# An antibody Fv against the strand and helix of a DUF6894 domain

The most distinctive residue of this site was a strand valine with its backbone open to pairing, just ahead of a run of acidic loop residues. It belonged to the target, a DUF6894 domain-containing protein from Bradyrhizobium, and the binder was an antibody Fv.

Target: MPRYFFDLLEGDILAVDEEGLELSSLRAVQAGAAKSLADMARDAVHSFPPATGQHNMAIEVRDVCGPLMQVKFSFEVERLRA

Starting Fv: VH: QVQLQESGPGLVKPSETLSLTCTVSGGSSSSRSRIWGWIRQPPGKGLEWIGSIYSSGRTDYNPSLKSRVTISVDTSKNQFSLKMNSMTAADTAVYYCARVELIRTSYTGNRYSEFFDYWGQGTLVTVSS VL: QSALTQPPSVSGAPGQRVAISCTGSSANIGAGNYVHWYQQLPRTAPKLLIYGNKRRHSGVPDRFSGSQSGTSASLVITGLQPEDEADYFCQSYDDSLKAVVFGTGTKVTVL

Structure prediction before any mutation:
Amino acid sequence: MPRYFFDLLEGDILAVDEEGLELSSLRAVQAGAAKSLADMARDAVHSFPPATGQHNMAIEVRDVCGPLMQVKFSFEVERLRA
Amino acid sequence: QVQLQESGPGLVKPSETLSLTCTVSGGSSSSRSRIWGWIRQPPGKGLEWIGSIYSSGRTDYNPSLKSRVTISVDTSKNQFSLKMNSMTAADTAVYYCARVELIRTSYTGNRYSEFFDYWGQGTLVTVSS
Amino acid sequence: QSALTQPPSVSGAPGQRVAISCTGSSANIGAGNYVHWYQQLPRTAPKLLIYGNKRRHSGVPDRFSGSQSGTSASLVITGLQPEDEADYFCQSYDDSLKAVVFGTGTKVTVL
């Protein structure tokens, strides 16, 4: 089975996955990346600064040939009153 | 290849504020310069993490030092800085700046570990009493 | 008290194997926090050897290896060479102190 690596990208954060996971289909790869990102986004919501702005997170999936896909999450708070 | 260089005064009087700057150069590699750290080492002793800063300005400080430490970044100058108030003789140490890298524990986990893959040469700061 | 304890010194003859322990607790290594290792030659900055418990940094010879079990970690140097004489520090994160923590340091002497 091919091995895939799931790196986290968040602003200036790059957290490298050195272990990886063997998966048998690209659908499983995409689902794994999406789940990983959803879990991290859920946890990160409690740590967002009180100021408004945009928060971007992504999982970049790599295989032995290099980057394969990115699964992205964007969260934005716009205050309509000062 | 990333290079880091500390600069600032080597002598500080007790109760005064230490101010150090780290200049980052090189680094055209695939690494996306992100997190920078300060670590100190009293002469003949071990290493103590002071704090880390992201290019965004987010900071993490050692709670034992947090009340008197400020770390800042100037991305336009490829520099980051350390200020430490109320210096005492116990603060005499070699001060290092370093690049912080992160490693994931698993693709499904939300846990990361900081490590320091490149260090400056260090600068000795003596607090004269 | 240091969160990570190392023996003050270890020694070995050229070609021999030495091991350096890094003893932590349930608040750091035992919490699943990774261990990283640094070499510090005399009058120089620390240099990364091992990250993520067992991963060698670029350019580090394969005679350096790391492992972790329970609340402790170990750095092993096989085929000890004179240039390996240095101080070695482990590093992790302590959940109780909410801080990056370094070990007490170990001087390796090559006989």

Every structure here was computed, and the effect of each substitution was inferred from those predictions, never measured. H: and L: mark the binder's heavy and light chains, numbered sequentially along each, and unprefixed residues are the target's.

The starting design was the first working design. Its CDR-H3 paired with the backbone of V16 and reached the helix bearing S36, M40 and D43, while CDR-H2 met D12 and the light chain met E18.

## The acidic rim and the V16 strand

The first candidate was H:R32->F + L:R55->K. In CDR-H1, H:R32 had grazed L9, D12, L14 and E60, while L:R55 in CDR-L2 lay against E18 and hydrogen-bonded to its backbone. Predicted affinity turned out about the same. The variant could not be placed reliably, so no contacts explained this.

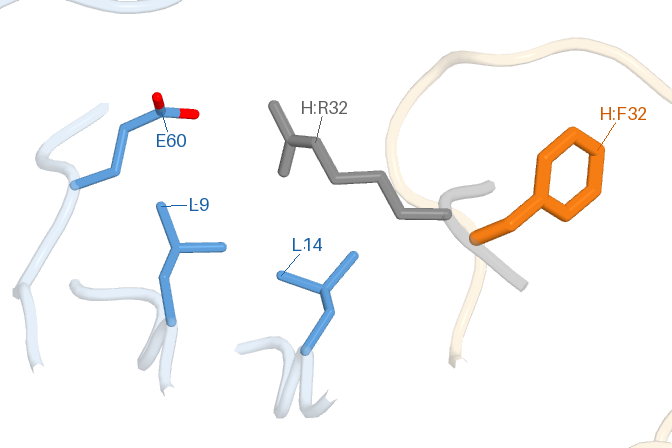
H:R32->F near L9, L14 and E60, laid onto the earlier design's pose, with the old side chain gray, the new one orange and target residues blue. These views use one predicted model apiece and draw its polar contacts as dashes; some don't hold up in repeat predictions, and the text doesn't count them.

H:R34->G + L:R55->K repeated the lysine beside E18 and removed a CDR-H1 arginine that had only brushed D12. This variant showed reduced predicted binding. Its placement was uncertain, but since the lysine had been tolerated before, suspicion fell on the glycine, which may have loosened the loop.

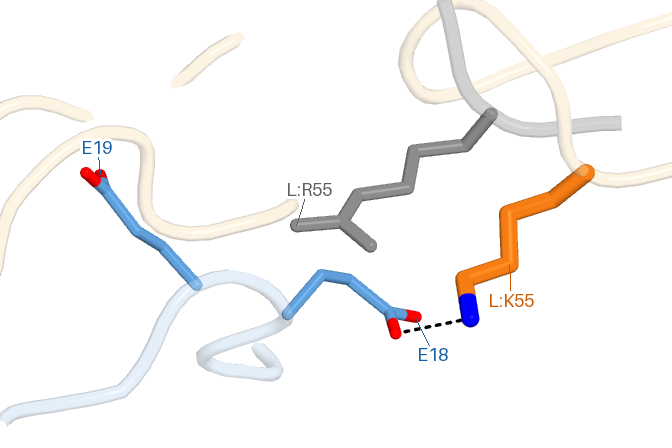
L:R55->K with target residues E18 and E19.

H:Y54->K + H:R104->I replaced a tyrosine resting on D12 and I13 and an arginine lying along A15, V16 and D17. That arginine also paired backbones with V16 and hydrogen-bonded to S36 and the F6 backbone. The model marked this as probably a worse binder. No dependable pose emerged. Isoleucine cannot make arginine's side-chain hydrogen bonds, though losing the aromatic ring may also have mattered.

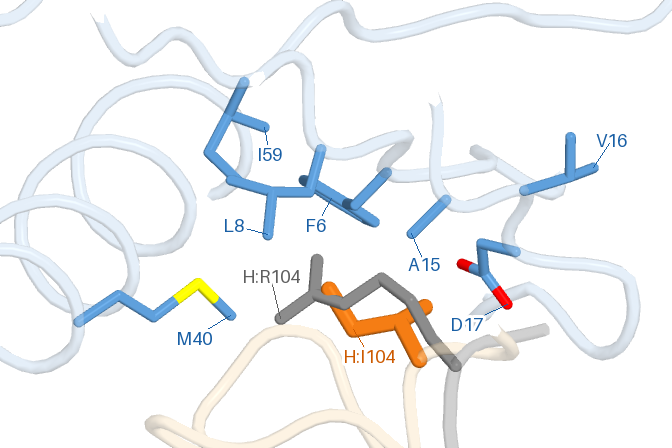
H:R104->I among F6, L8, A15, V16, D17, M40 and I59.

H:R58->I + L:R55->H changed a CDR-H2 arginine at the fringe of I13, along with the light-chain partner of E18. Under this pair, computed affinity hardly moved. The isoleucine skimmed S47, and the histidine stayed against E18 without the hydrogen bond, suggesting that this bond was dispensable.

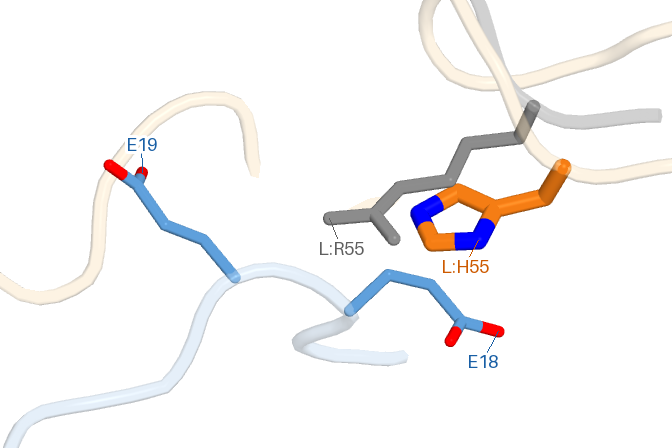
L:R55->H beside E18 and E19.

H:R32->I + H:R104->L put aliphatic side chains at the lightly engaged CDR-H1 position and at the arginine spanning F6, V16 and S36. I read the prediction as a loss for binding. The pose was unresolved, but H:R32 had been replaced before without apparent cost, so H:R104 seemed the likelier cause. Its reach and polar tip probably mattered.

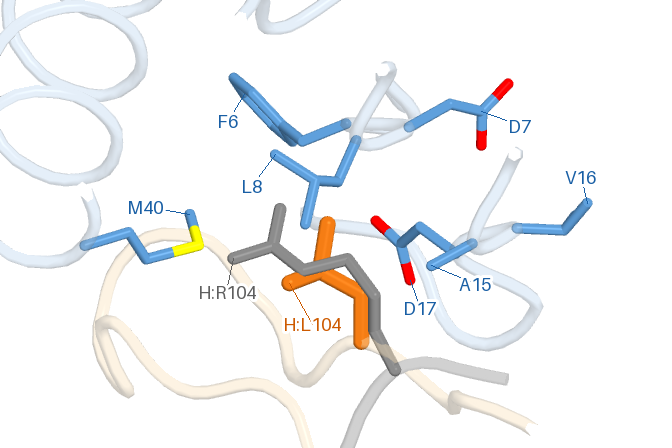
H:R104->L with F6, D7, L8, A15, V16, D17 and M40.

H:L102->T + L:R55->D altered a leucine that covered I13 and A15 and paired backbones with V16, plus the arginine at E18. Predicted affinity came out lower. Without a trustworthy pose, two explanations remained: threonine offered less hydrophobic surface, and aspartate could have repelled E18.

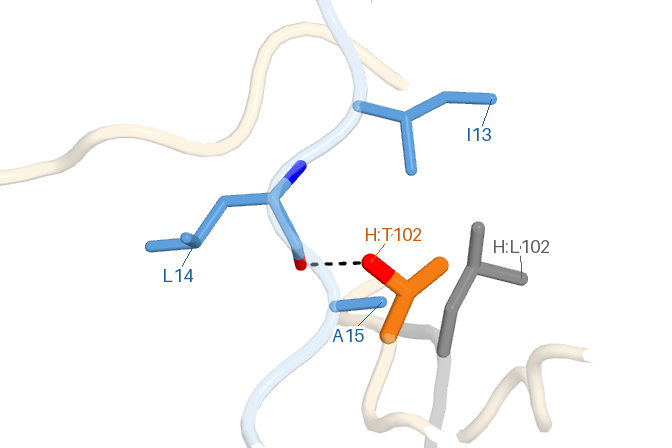
H:L102->T beside I13, L14 and A15.

## CDR-H3 between helix and strand

H:N110->H + H:Y112->S replaced an asparagine that contacted M40 and hydrogen-bonded to D43, and a tyrosine lying over L8 and A15. The variant showed weaker modelled binding. It had no convincing placement, although serine would be expected to leave that hydrophobic patch uncovered.

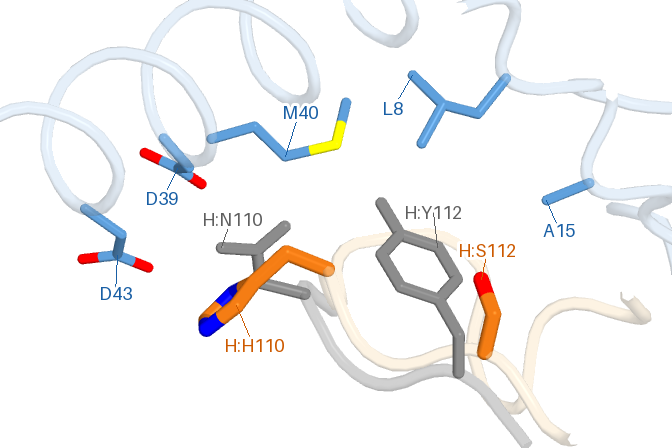
H:N110->H + H:Y112->S with L8, A15, D39, M40 and D43.

H:S31->R + H:I103->L changed a CDR-H1 serine with no consistent contact and an isoleucine set against E18. The prediction pointed to a probably better binder, and this became the working design. The leucine lay on V16, the arginine brushed L14, and H:Y107 gained contact with D17 and hydrogen bonds to it and the G20 backbone. Leucine may have seated the loop better, or positive charge may have suited this acidic target.

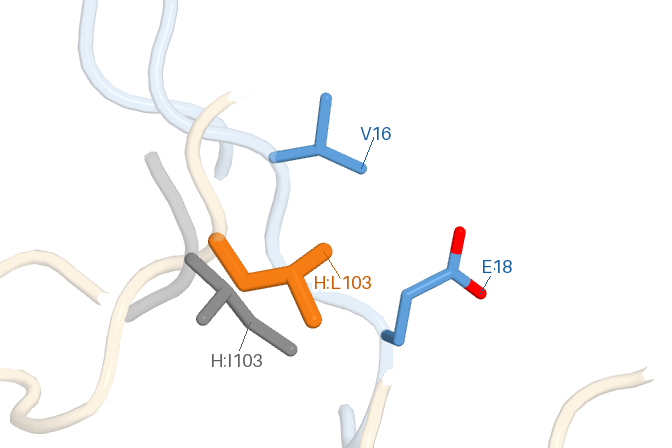
H:I103->L beside V16 and E18.

H:S55->E + H:L103->N substituted a CDR-H2 serine that by then only grazed D12, and the leucine on V16. Expected affinity moved sharply downward. No pose was reliable, but a carboxylate near D12 and a polar amide against valine were both plausible liabilities.

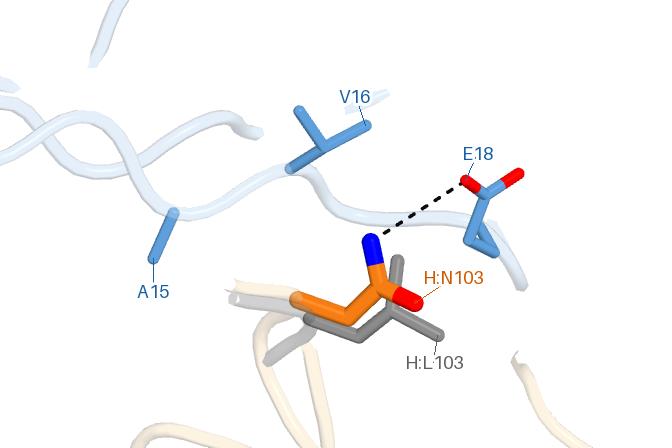
H:L103->N with A15, V16 and E18.

H:L103->E + L:Y51->R exchanged that same leucine and a framework tyrosine that leaned on E18 and hydrogen-bonded to it. To my eye, the computed result was a loss for binding. L:R51 formed a salt bridge with E18, but the one L:R55 had been making disappeared. H:E103 sat against E18 instead of V16, so the pair apparently swapped one bridge for another while bringing like charges together.

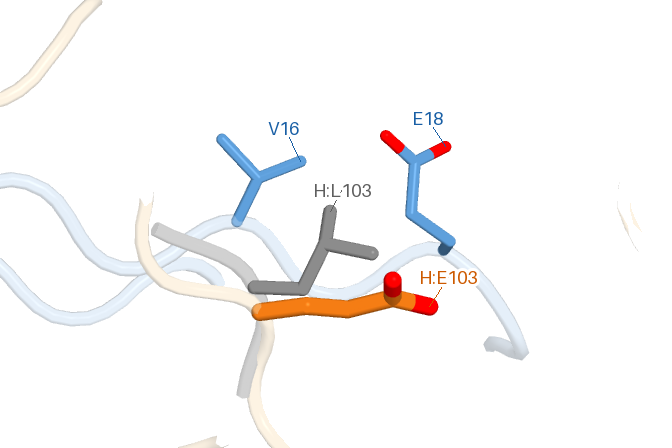
H:L103->E beside V16 and E18.

H:S33->G + H:L102->V removed a serine hydrogen-bonded to the L14 backbone and shortened the leucine on A15. Predicted affinity was essentially unchanged, and neither substitution was kept. Glycine lost the contact, but valine preserved both the A15 packing and the V16 pairing, and H:S56 hydrogen-bonded to D12, perhaps compensating.

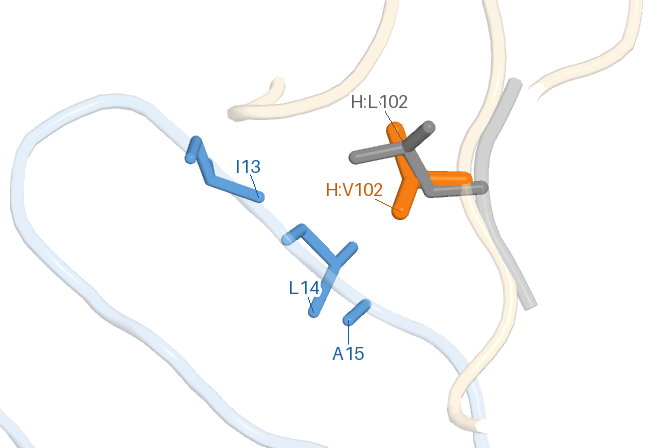
H:L102->V with I13, L14 and A15.

H:L103->F + H:G109->Q enlarged the leucine on V16 and a glycine hovering near M40 and D43. This variant showed reduced binding in the model. Phenylalanine only skimmed V16 and E18, and glutamine found no lasting partner. H:L102 lost its V16 pairing and H:Y107 lost D17, despite new contacts from H:Y107 to G32 and H:N110 to S36. Added bulk may have shifted the loop off the strand.

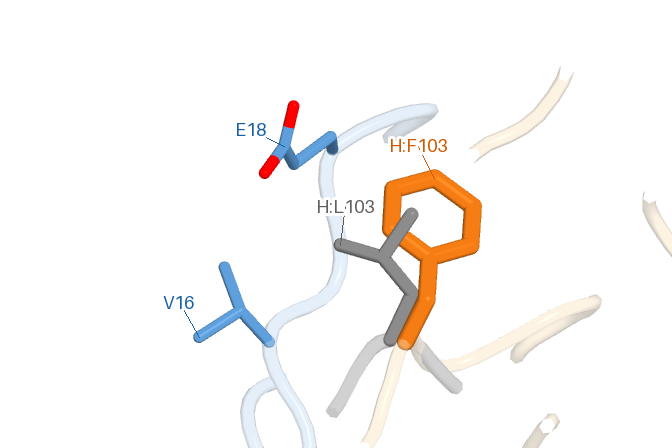
H:L103->F beside V16 and E18.

## The helix face and the flanking loops

H:S56->N + H:T108->S changed a CDR-H2 serine with a backbone hydrogen bond to D12 and a threonine resting on D39. The model called this probably a better binder, and it became the working design. Asparagine made no persistent contact and serine just grazed D39, so the contacts did not explain the gain.

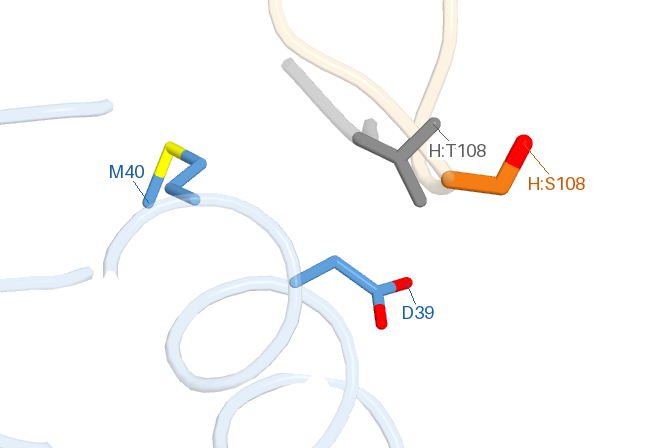
H:T108->S with D39 and M40.

H:G109->S + H:N110->H replaced a glycine now without a steady partner and an asparagine only loosely near M40 and D43. Predicted affinity moved upward, and both were carried forward. Serine settled against D43, while histidine lay on M40 and hydrogen-bonded to E10, plausibly tying the helix and strand contacts together. The earlier loss with this histidine may therefore have come from H:Y112->S, though the background differed.

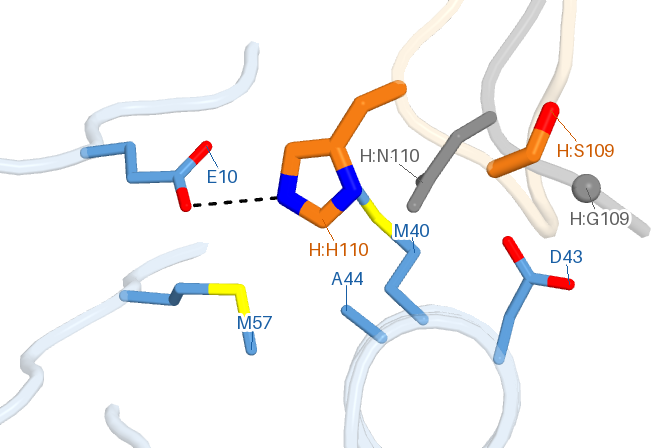
H:G109->S + H:N110->H among E10, M40, D43, A44 and M57.

H:Y107->F + H:S108->G removed a tyrosine hydroxyl and the serine side chain then resting on D39. The tyrosine had lain against F6, D17 and L21, hydrogen-bonding to D17, the G20 backbone and, through its own backbone, S36. As I saw it, this was a large predicted loss for binding. Phenylalanine kept F6 and L21 but none of those hydrogen bonds, and glycine merely brushed S36. The hydroxyl probably anchored the ring, although glycine's flexibility could have contributed.

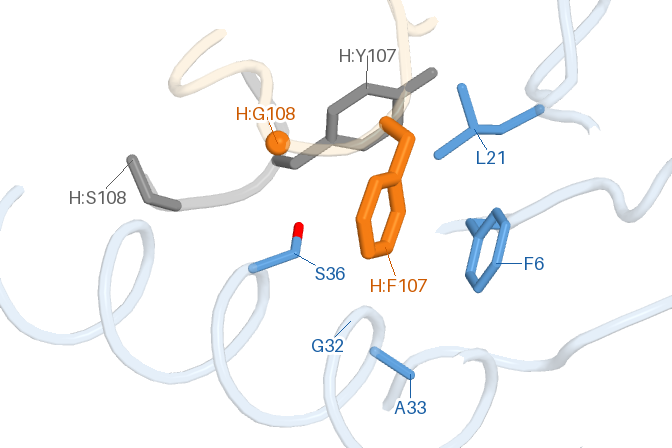
H:Y107->F + H:S108->G with F6, L21, G32, A33 and S36, the old binder laid onto the new pose.

H:R32->K + H:L102->I changed the arginine skirting D12 and L14 and the leucine that covered A15 and paired with V16. Computed affinity turned out lower. Lysine still grazed L14, isoleucine kept the leucine's contacts, and H:H110 gained packing against E10 and D43. Little here accounted for the drop, and branching alone seemed unlikely, since valine had been tolerated.

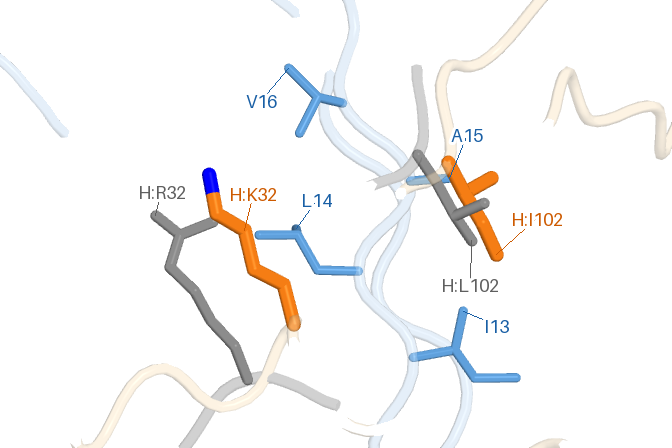
H:R32->K + H:L102->I with I13, L14, A15 and V16.

## The whole interface

The best design carried H:S31->R + H:S56->N + H:I103->L + H:T108->S + H:G109->S + H:N110->H. It was predicted to bind far better than the start, with a confidently modelled interface in which H:R31 formed a salt bridge with E60 and H:Y112 hydrogen-bonded to E10.

Best design: VH: QVQLQESGPGLVKPSETLSLTCTVSGGSSSRRSRIWGWIRQPPGKGLEWIGSIYSNGRTDYNPSLKSRVTISVDTSKNQFSLKMNSMTAADTAVYYCARVELLRTSYSSHRYSEFFDYWGQGTLVTVSS VL: QSALTQPPSVSGAPGQRVAISCTGSSANIGAGNYVHWYQQLPRTAPKLLIYGNKRRHSGVPDRFSGSQSGTSASLVITGLQPEDEADYFCQSYDDSLKAVVFGTGTKVTVL

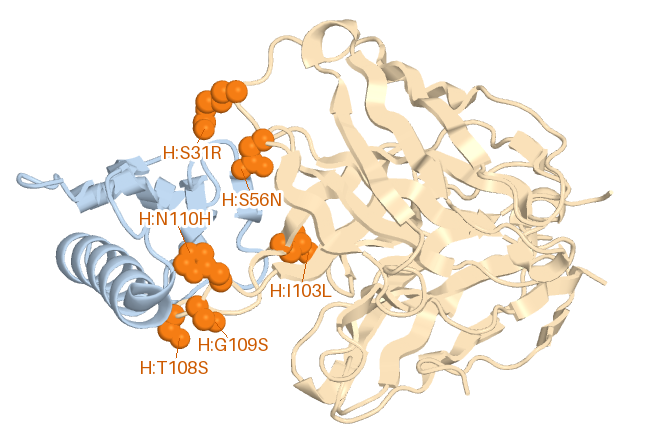
The whole final complex, with the target pale blue, the binder pale orange and side chains that differ from the start as orange spheres.

Because substitutions came in pairs, individual preferences remain inferences. The predictions favored a CDR-H3 paired with the V16 backbone through H:L102 and H:R104, with leucine or valine at H:102 over A15 and leucine at H:103 against V16. They favored arginine at H:104 reaching F6 and S36, tyrosine at H:107 linking F6 and L21 to D17 and G20, and tyrosine at H:112 covering L8 and A15. Along the helix, serines at H:108 and H:109 suited D39 and D43, and histidine at H:110 bridged M40 and E10. At the rim, arginines at H:31 and L:55 met E60 and E18, though lysine or histidine seemed acceptable at L:55.

The predictions disfavored aliphatic replacements for H:R104, polar or aromatic residues at H:103, new carboxylates near D12 or E18, glycine at H:34, and loss of the H:Y107 hydroxyl or the H:Y112 ring.